Q: The target is an excisionase family DNA binding protein from Ancylobacter: MPIVHSATKAQAEDLRKEVFTLRQLHHVFAIPPSSAYRYMAEGRLQSIKIGGRRLVRRADVETFLAVQAGEDRR

The starting nanobody, numbered sequentially along its chain: QVQLAESGGGLVQAGGSLRLSCAASGRTFSISNMGWFRQAPGKERDFVAGIMWDGGDTYYADSVKGRFTITRDNYKNTLYLQMDSLKPEDTAVYYCKGVVRLGGGYSYENVWGQGTLVTVSS

Structure prediction before any mutation:
Amino acid sequence: MPIVHSATKAQAEDLRKEVFTLRQLHHVFAIPPSSAYRYMAEGRLQSIKIGGRRLVRRADVETFLAVQAGEDRR
Amino acid sequence: QVQLAESGGGLVQAGGSLRLSCAASGRTFSISNMGWFRQAPGKERDFVAGIMWDGGDTYYADSVKGRFTITRDNYKNTLYLQMDSLKPEDTAVYYCKGVVRLGGGYSYENVWGQGTLVTVSS
Repeated sequence: MPIVHSATKAQAEDLRKEVFTLRQLHHVFAIPPSSAYRYMAEGRLQSIKIGGRRLVRRADVETFLAVQAGEDRR
Repeated sequence: QVQLAESGGGLVQAGGSLRLSCAASGRTFSISNMGWFRQAPGKERDFVAGIMWDGGDTYYADSVKGRFTITRDNYKNTLYLQMDSLKPEDTAVYYCKGVVRLGGGYSYENVWGQGTLVTVSS
């Protein structure tokens, strides 16, 4: 029996990145960097800086998207 | 707990300049970013400019780009907005805002200053 659990976990980790660069945020979630910075200033999106890179945690993106889906009138 | 205090508002003629200050105090290490917002009478509060606290990335609304400059003094925990080439449409109450991390979780708090009035006469 192949180690399906290990391959599935690796595949799930690839599909479920825990942090995103602003480029990945744009590519994956269609949030351009200029919009991302504006949302951060508005307190709607959070980020951290690690090793010179601006990163957004998955939990923060998901929180942003959940609120956006309920209040997208802009 | 972070407290913000703005200063520097006033009356200025179109084409003039003004510099706003916002002093941050308290748990300033918890600040994620700071920015300036403004509210003209009868209008919603609009974003003006922001700066990330942990790297200094700056970012501006299109309406002020090239005329306004946001800066900070890391040691004084003070945010500045240099406003040049002012127009009557820049007349508003300007608010300093901080986005502050709470504890070690993903919770954040918006902290606002009291506002400072900028009036630009034609």

A: The structures and binding effects here, however plausible, are computed rather than measured.

Q: In the first trial, do the binder mutations Asn33 to Val, Tyr59 to Thr and Tyr108 to Asn push affinity up or down?

A: Down, by prediction. Asn33 in CDR1 hydrogen-bonds to the target's Met40 backbone, while Tyr59 in CDR2 and Tyr108 in CDR3 rest against its Tyr37 and Gln46. The variant gives up a polar side chain and both rings, and cannot be placed reliably. The starting design stays.

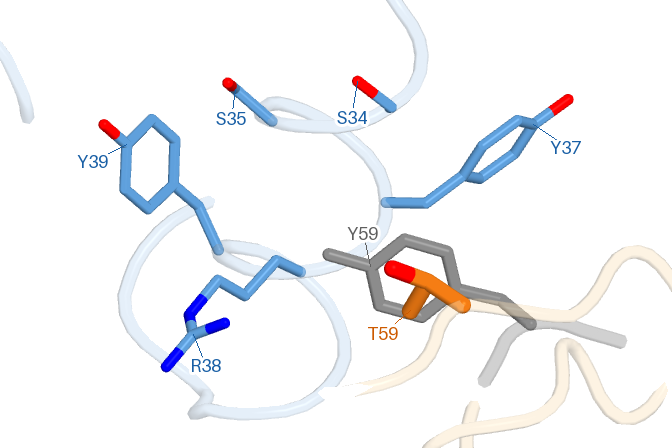
Tyr59 to Thr near the target's Tyr37 and Arg38, with the old side chain gray, the new one orange and target residues blue. These views use one predicted model apiece and draw its polar contacts as dashes; the text goes by what most predictions agree on, which may be fewer bonds.

Q: What's the binding verdict on Tyr106 to Arg?

A: Favorable: stronger predicted binding, making this the best design so far. In CDR3, Tyr106 only grazes the target's Arg57, and the arginine finds no lasting partner, so the contacts don't explain the gain.

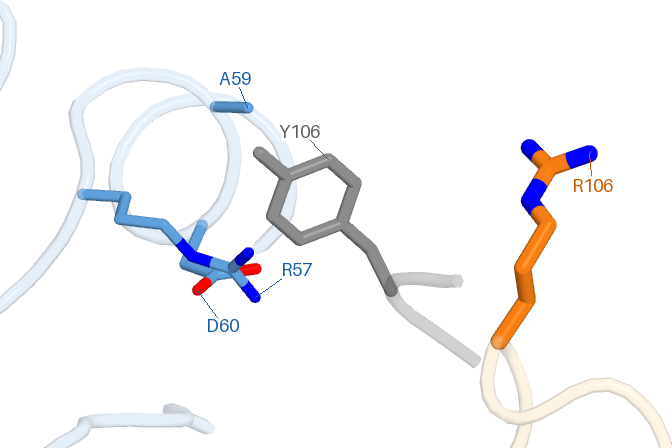
Tyr106 to Arg near the target's Arg57 and Asp60.

Q: Do Ser32 to His, Asp54 to Ser and Asn110 to Gly improve or spoil binding?

A: They are predicted to spoil it badly, with no dependable pose. Ser32 only brushes the target's Gln46, and Asn110 its Glu42 and Gly43. Asp54 in CDR2, however, forms a salt bridge with the target's Arg54. Losing that charge is a plausible cause, though not an isolated one.

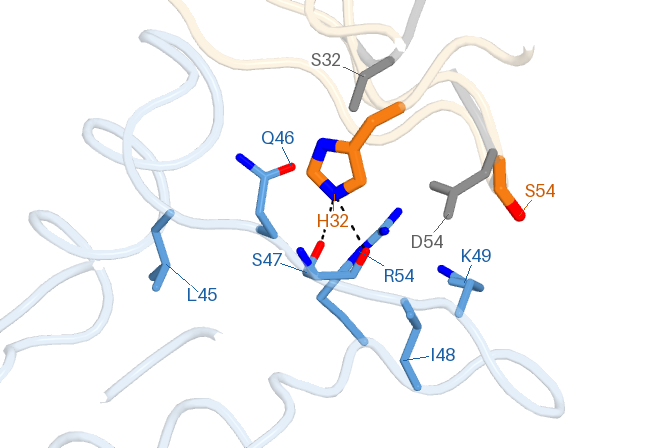
Ser32 to His and Asp54 to Ser near the target's Gln46, Lys49 and Arg54.

Q: Predict the outcome of Ile31 to Leu, Asn33 to Ala and Asn110 to Ser on complex formation.

A: It is predicted to be strongly disfavored, and the binding geometry is uncertain. Ile31 has no stable contact and Asn110 is marginal. The clearest loss is at 33, where alanine's methyl cannot hydrogen-bond to the target's Met40, but any of the three may contribute.

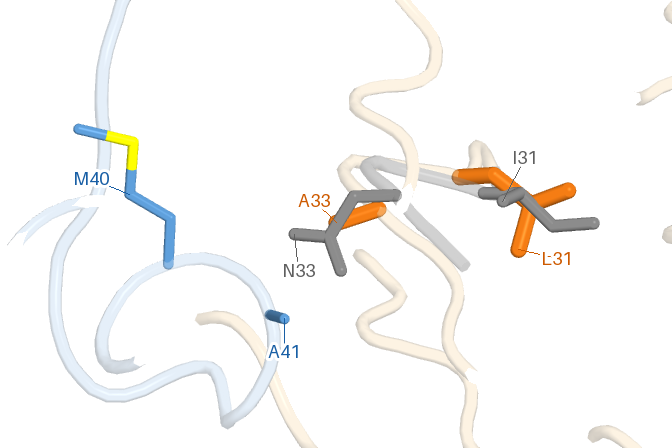
Asn33 to Ala and Ile31 to Leu near the target's Met40 and Ala41.

Q: Explain what Met52 to Leu with Tyr59 to Ile does to binding.

A: It impairs predicted binding. Met52 in CDR2 lies against the target's Tyr37, Met40 and Arg54, and Tyr59 also meets Tyr37. Both replacements are hydrophobic but branched, so the fit may change, though no trustworthy pose shows how.

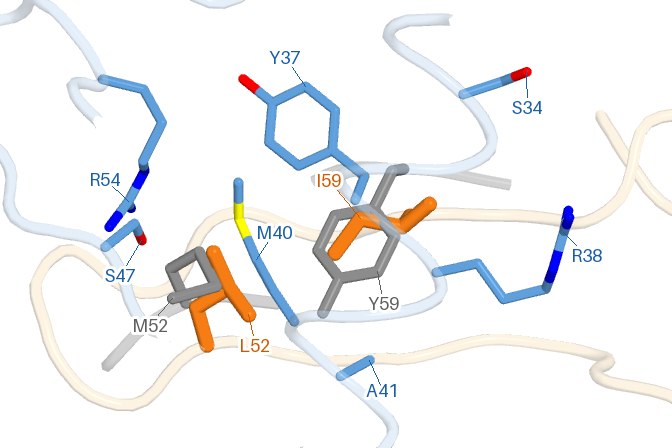
Met52 to Leu and Tyr59 to Ile near the target's Tyr37, Met40 and Arg54.

Q: Is it true that Asn33 to Asp, Asp54 to Asn and Tyr108 to Phe would leave binding unaffected?

A: No, predicted binding drops sharply, with no convincing placement. Shapes hardly change, but chemistry does. Aspartate at 33 cannot donate a hydrogen bond to the target's Met40 backbone, asparagine at 54 has no charge to pair with its Arg54, and the ring beside its Gln46 loses a hydroxyl.

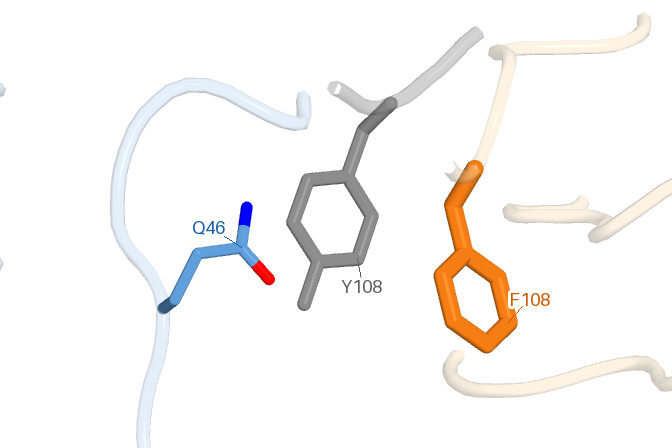
Tyr108 to Phe beside the target's Gln46, overlaid on the earlier design's pose.

Q: Do Asn33 to Tyr, Asp57 to Ile and Tyr108 to Phe move affinity up or down?

A: Far down in the prediction, and the pose is unresolved. Asp57 in CDR2 touches and hydrogen-bonds to the target's Tyr37, and forms salt bridges with its Lys49 and Arg54. Isoleucine can make none of those polar bonds, a likely cost, although the changes at 33 and 108 may matter too.

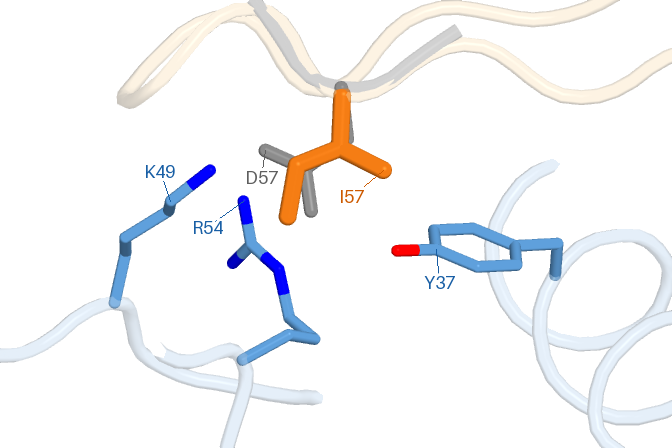
Asp57 to Ile near the target's Tyr37, Lys49 and Arg54, overlaid on the earlier design's pose.

Q: What's the verdict on Asp57 to Glu with Tyr59 to Ile?

A: Favorable: binding is predicted to strengthen, and both mutations join the best design so far. Glu57, one carbon longer, keeps the charge and aspartate's contacts with the target's Tyr37, Lys49 and Arg54. Ile59 meets the target's Ser34 and Arg38 as well as Tyr37, while binder Phe37 loses touch with Ala41. Broader packing may help, but neither mutation can take sole credit.

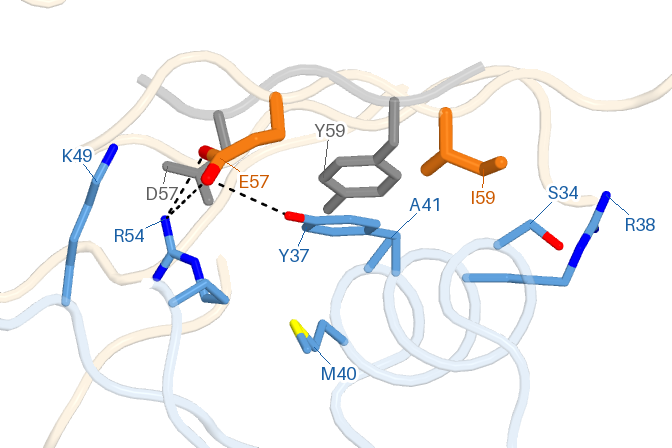
Asp57 to Glu and Tyr59 to Ile near the target's Tyr37, Arg38, Lys49 and Arg54.

Q: Would Gly55 to Gln and Val99 to Lys improve or spoil binding?

A: They are expected to spoil it severely, leaving no reliable pose. Gly55 skims the target's Lys49 and Arg54, and Val99 in CDR3 sits against its Gly43. A side chain at 55 might crowd the loop, and a long, charged lysine may fit poorly in valine's place.

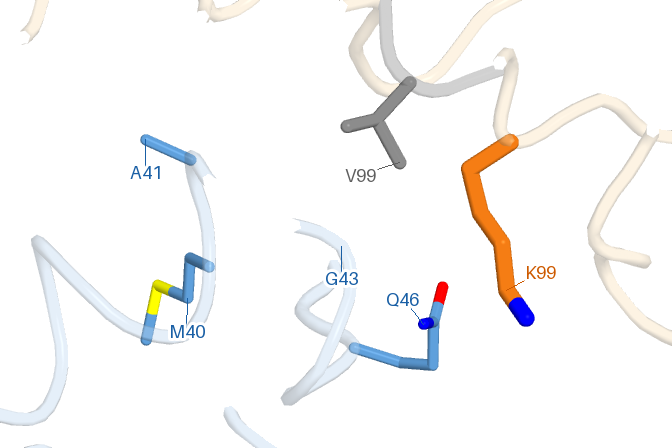
Val99 to Lys near the target's Gly43 and Gln46.

Q: Predict how Gly50 to Asn, Met52 to Tyr and Asp54 to Trp affect complex formation.

A: It is predicted to be heavily disfavored, with no clear docking. All three add bulk in CDR2: beside the target's Ala41, against its Tyr37 and Met40, and at its Lys49 and Arg54. Crowding and the loss of Asp54's salt bridge are both plausible causes.

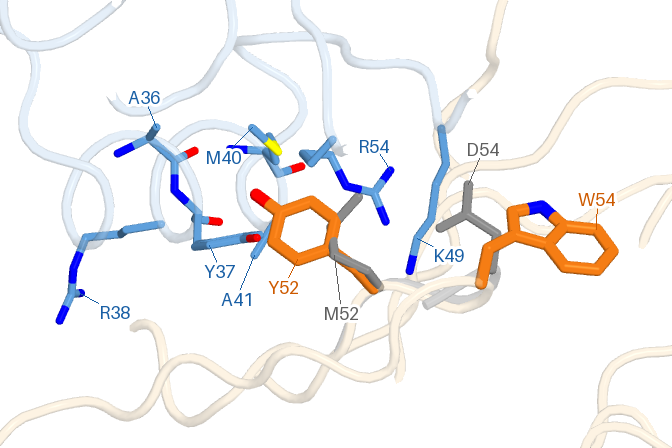
Met52 to Tyr and Asp54 to Trp near the target's Tyr37, Met40 and Arg54, overlaid on the earlier design's pose.

Q: Explain what Met52 to Leu does on its own.

A: It greatly impairs predicted binding, although leucine meets the same target residues, Tyr37, Met40 and Arg54. Elsewhere, binder Lys97 loses its hydrogen bond to the target's Ala41 backbone, and Ile59 trades Ser34 for Ala41. Binder Phe47 gains contact with Glu42, and Asp54 a hydrogen bond to the Lys49 backbone. These mixed shifts don't explain so large a drop.

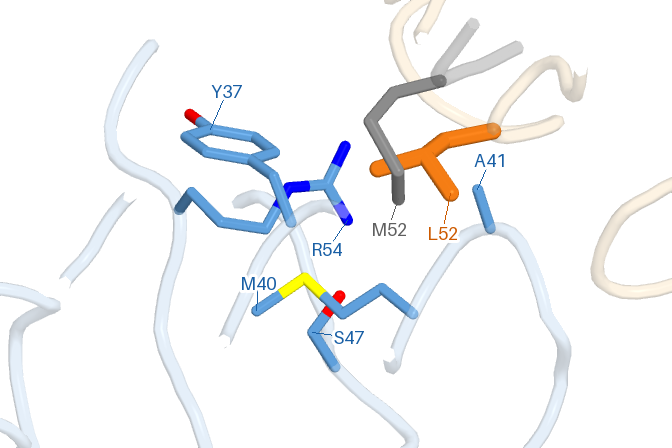
Met52 to Leu near the target's Tyr37, Met40 and Arg54.

Q: Would Asn33 to Thr, Met52 to Leu and Ser107 to Arg together leave binding unaffected?

A: No, predicted binding rises, and all three enter the best design so far. Thr33 rests on the target's Ala41, replacing asparagine's bond to Met40, and binder Ser32 gains a hydrogen bond to the target's Gln46. Leu52 keeps methionine's partners, and position 107 has no lasting contact before or after. Since leucine alone fares poorly, its effect appears to depend on Thr33, Arg107 or both.

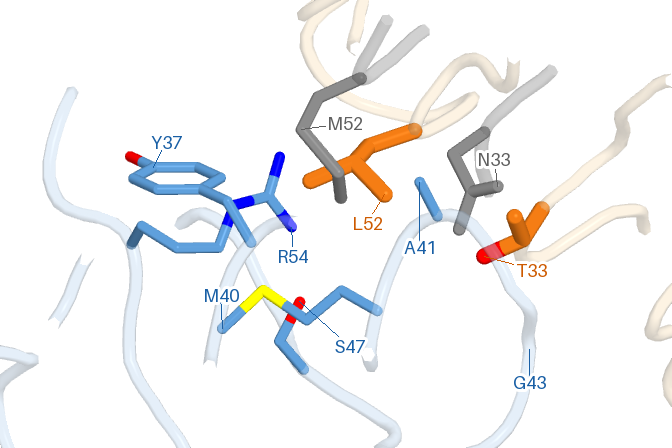
Met52 to Leu and Asn33 to Thr near the target's Tyr37, Met40 and Ala41.

Q: Does Asp54 to Tyr push affinity up or down?

A: Steeply down, as modelled. Asp54 touches the target's Lys49, hydrogen-bonds to its backbone and forms a salt bridge with Arg54. Tyrosine still touches Lys49 and makes a backbone hydrogen bond with Arg54, but loses both original bonds. This single mutation suggests that the site needs a compact, negatively charged group.

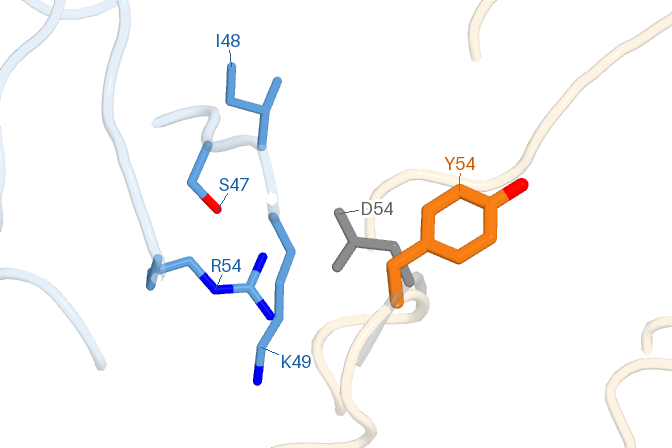
Asp54 to Tyr near the target's Lys49 and Arg54.

Q: What's the verdict on Thr33 to Leu, Asp54 to Ala and Gly55 to Ile?

A: Unfavorable: much weaker predicted binding, and no credible pose. Leucine adds bulk where Thr33 meets the target's Ala41, while alanine and isoleucine present only hydrocarbon to its positively charged Lys49 and Arg54. That fits a need for Asp54, without ruling out other causes.

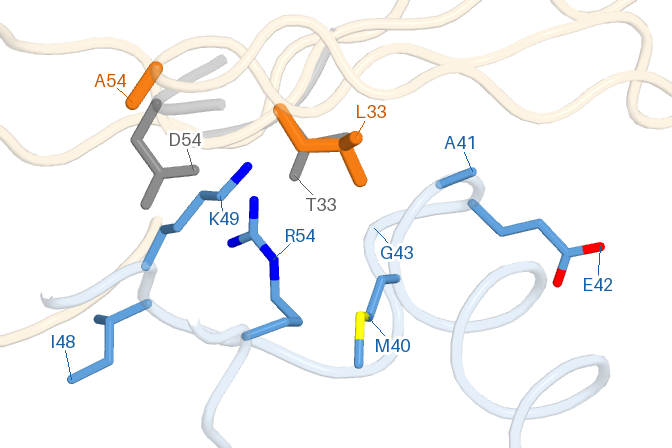
Asp54 to Ala and Thr33 to Leu near the target's Ala41, Lys49 and Arg54, overlaid on the earlier design's pose.

Q: Do Asp54 to Ser and Tyr108 to Ile tend to improve or spoil binding?

A: They spoil it, according to the prediction. Ser54 hydrogen-bonds to the target's Arg54 but loses the salt bridge and the contacts with Lys49. Ile108 lies against the target's Gln46, as tyrosine does. A neutral hydrogen bond seems an incomplete substitute for the charge pair, though Ile108 may share the cost.

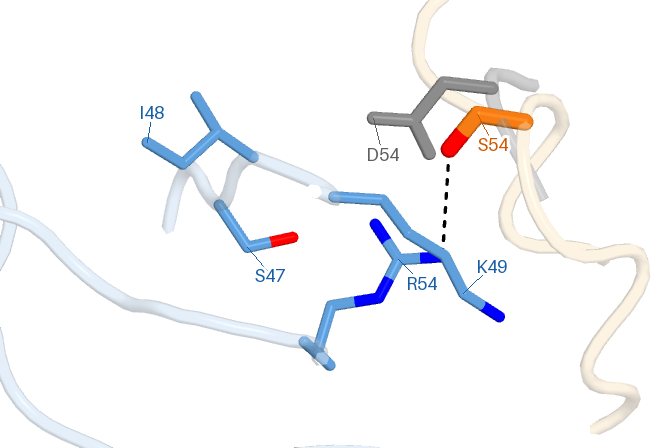
Asp54 to Ser near the target's Lys49 and Arg54.

Q: Predict the effect of Gly50 to Arg and Leu52 to Ile on complex formation.

A: It is predicted to be strongly disfavored, and the binder's position is uncertain. Gly50 just reaches the target's Ala41, where arginine may lack room. Isoleucine branches nearer the backbone than leucine, which could disturb the fit against the target's Tyr37, Met40 and Arg54.

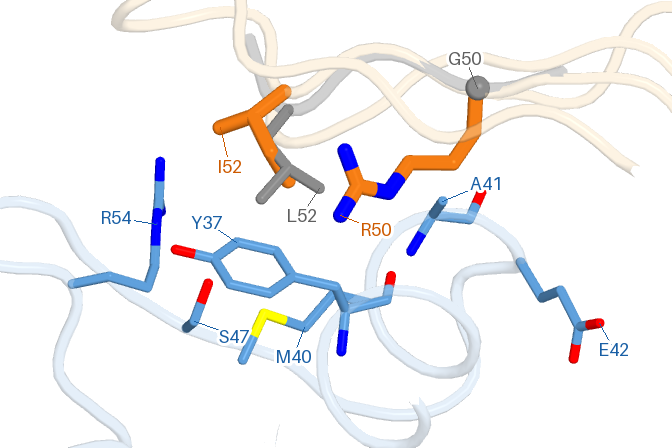
Leu52 to Ile and Gly50 to Arg near the target's Tyr37, Met40 and Ala41, overlaid on the earlier design's pose.

Q: Explain what Ile59 to Phe with Tyr108 to Phe does to binding.

A: It impairs predicted binding. Phe59 keeps the target's Tyr37 and Ala41 but loses Arg38, while Phe108 still meets Gln46. Binder Ser32 loses its bond to Gln46 and Phe47 its contact with Glu42, though binder Phe37 and Lys97 regain Ala41. Isoleucine may suit this surface better than a ring, but the mutation at 108 clouds the comparison.

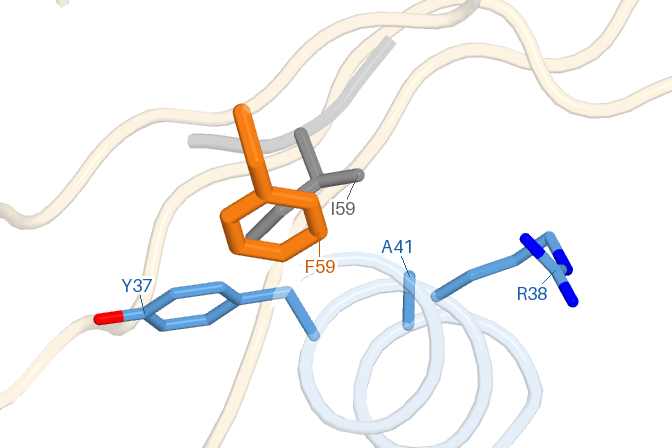
Ile59 to Phe near the target's Tyr37, Arg38 and Ala41.

Q: Which design is best overall?

A: The one from the twelfth trial, carrying Asn33 to Thr, Met52 to Leu, Asp57 to Glu, Tyr59 to Ile, Tyr106 to Arg and Ser107 to Arg. It is predicted to bind far better than the start, with a confidently modelled interface.

Its sequence is: QVQLAESGGGLVQAGGSLRLSCAASGRTFSISTMGWFRQAPGKERDFVAGILWDGGETIYADSVKGRFTITRDNYKNTLYLQMDSLKPEDTAVYYCKGVVRLGGGRRYENVWGQGTLVTVSS

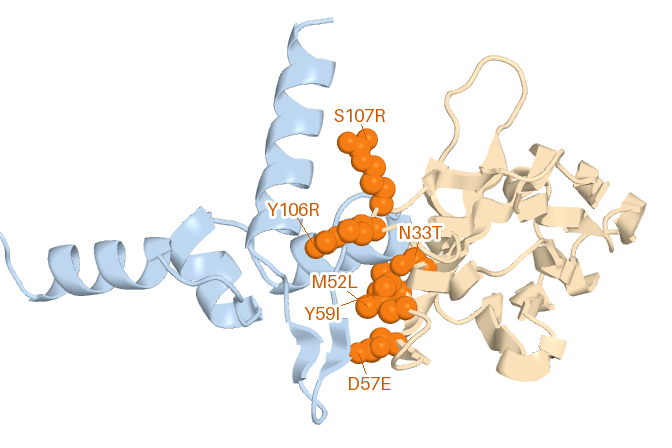
The whole final complex, with the target pale blue, the binder pale orange and side chains that differ from the start as orange spheres.

Q: What does this target want from a binder?

A: The predictions favor acidic residues facing the target's Lys49 and Arg54: aspartate at binder position 54 and glutamate at 57. Against the target's helix from Tyr37 to Glu42, they favor hydrophobic packing from binder Leu52, Ile59 and framework Phe37 and Phe47, with a small threonine at 33. Leu52 is favored only alongside Thr33 and Arg107.

Binder Lys97 bonds to the target's Glu42 backbone, Val99 covers its Gly43, and Ser32 and Tyr108 meet its Gln46. Arginines at 106 and 107 belong to improved designs, for reasons the contacts don't reveal.

Above all, the predictions argue against removing the charge at binder position 54. More tentatively, since these mutations come only in combinations, they discourage a hydrophobic residue at 57, lysine at 99, and side chains in place of Gly50 and Gly55.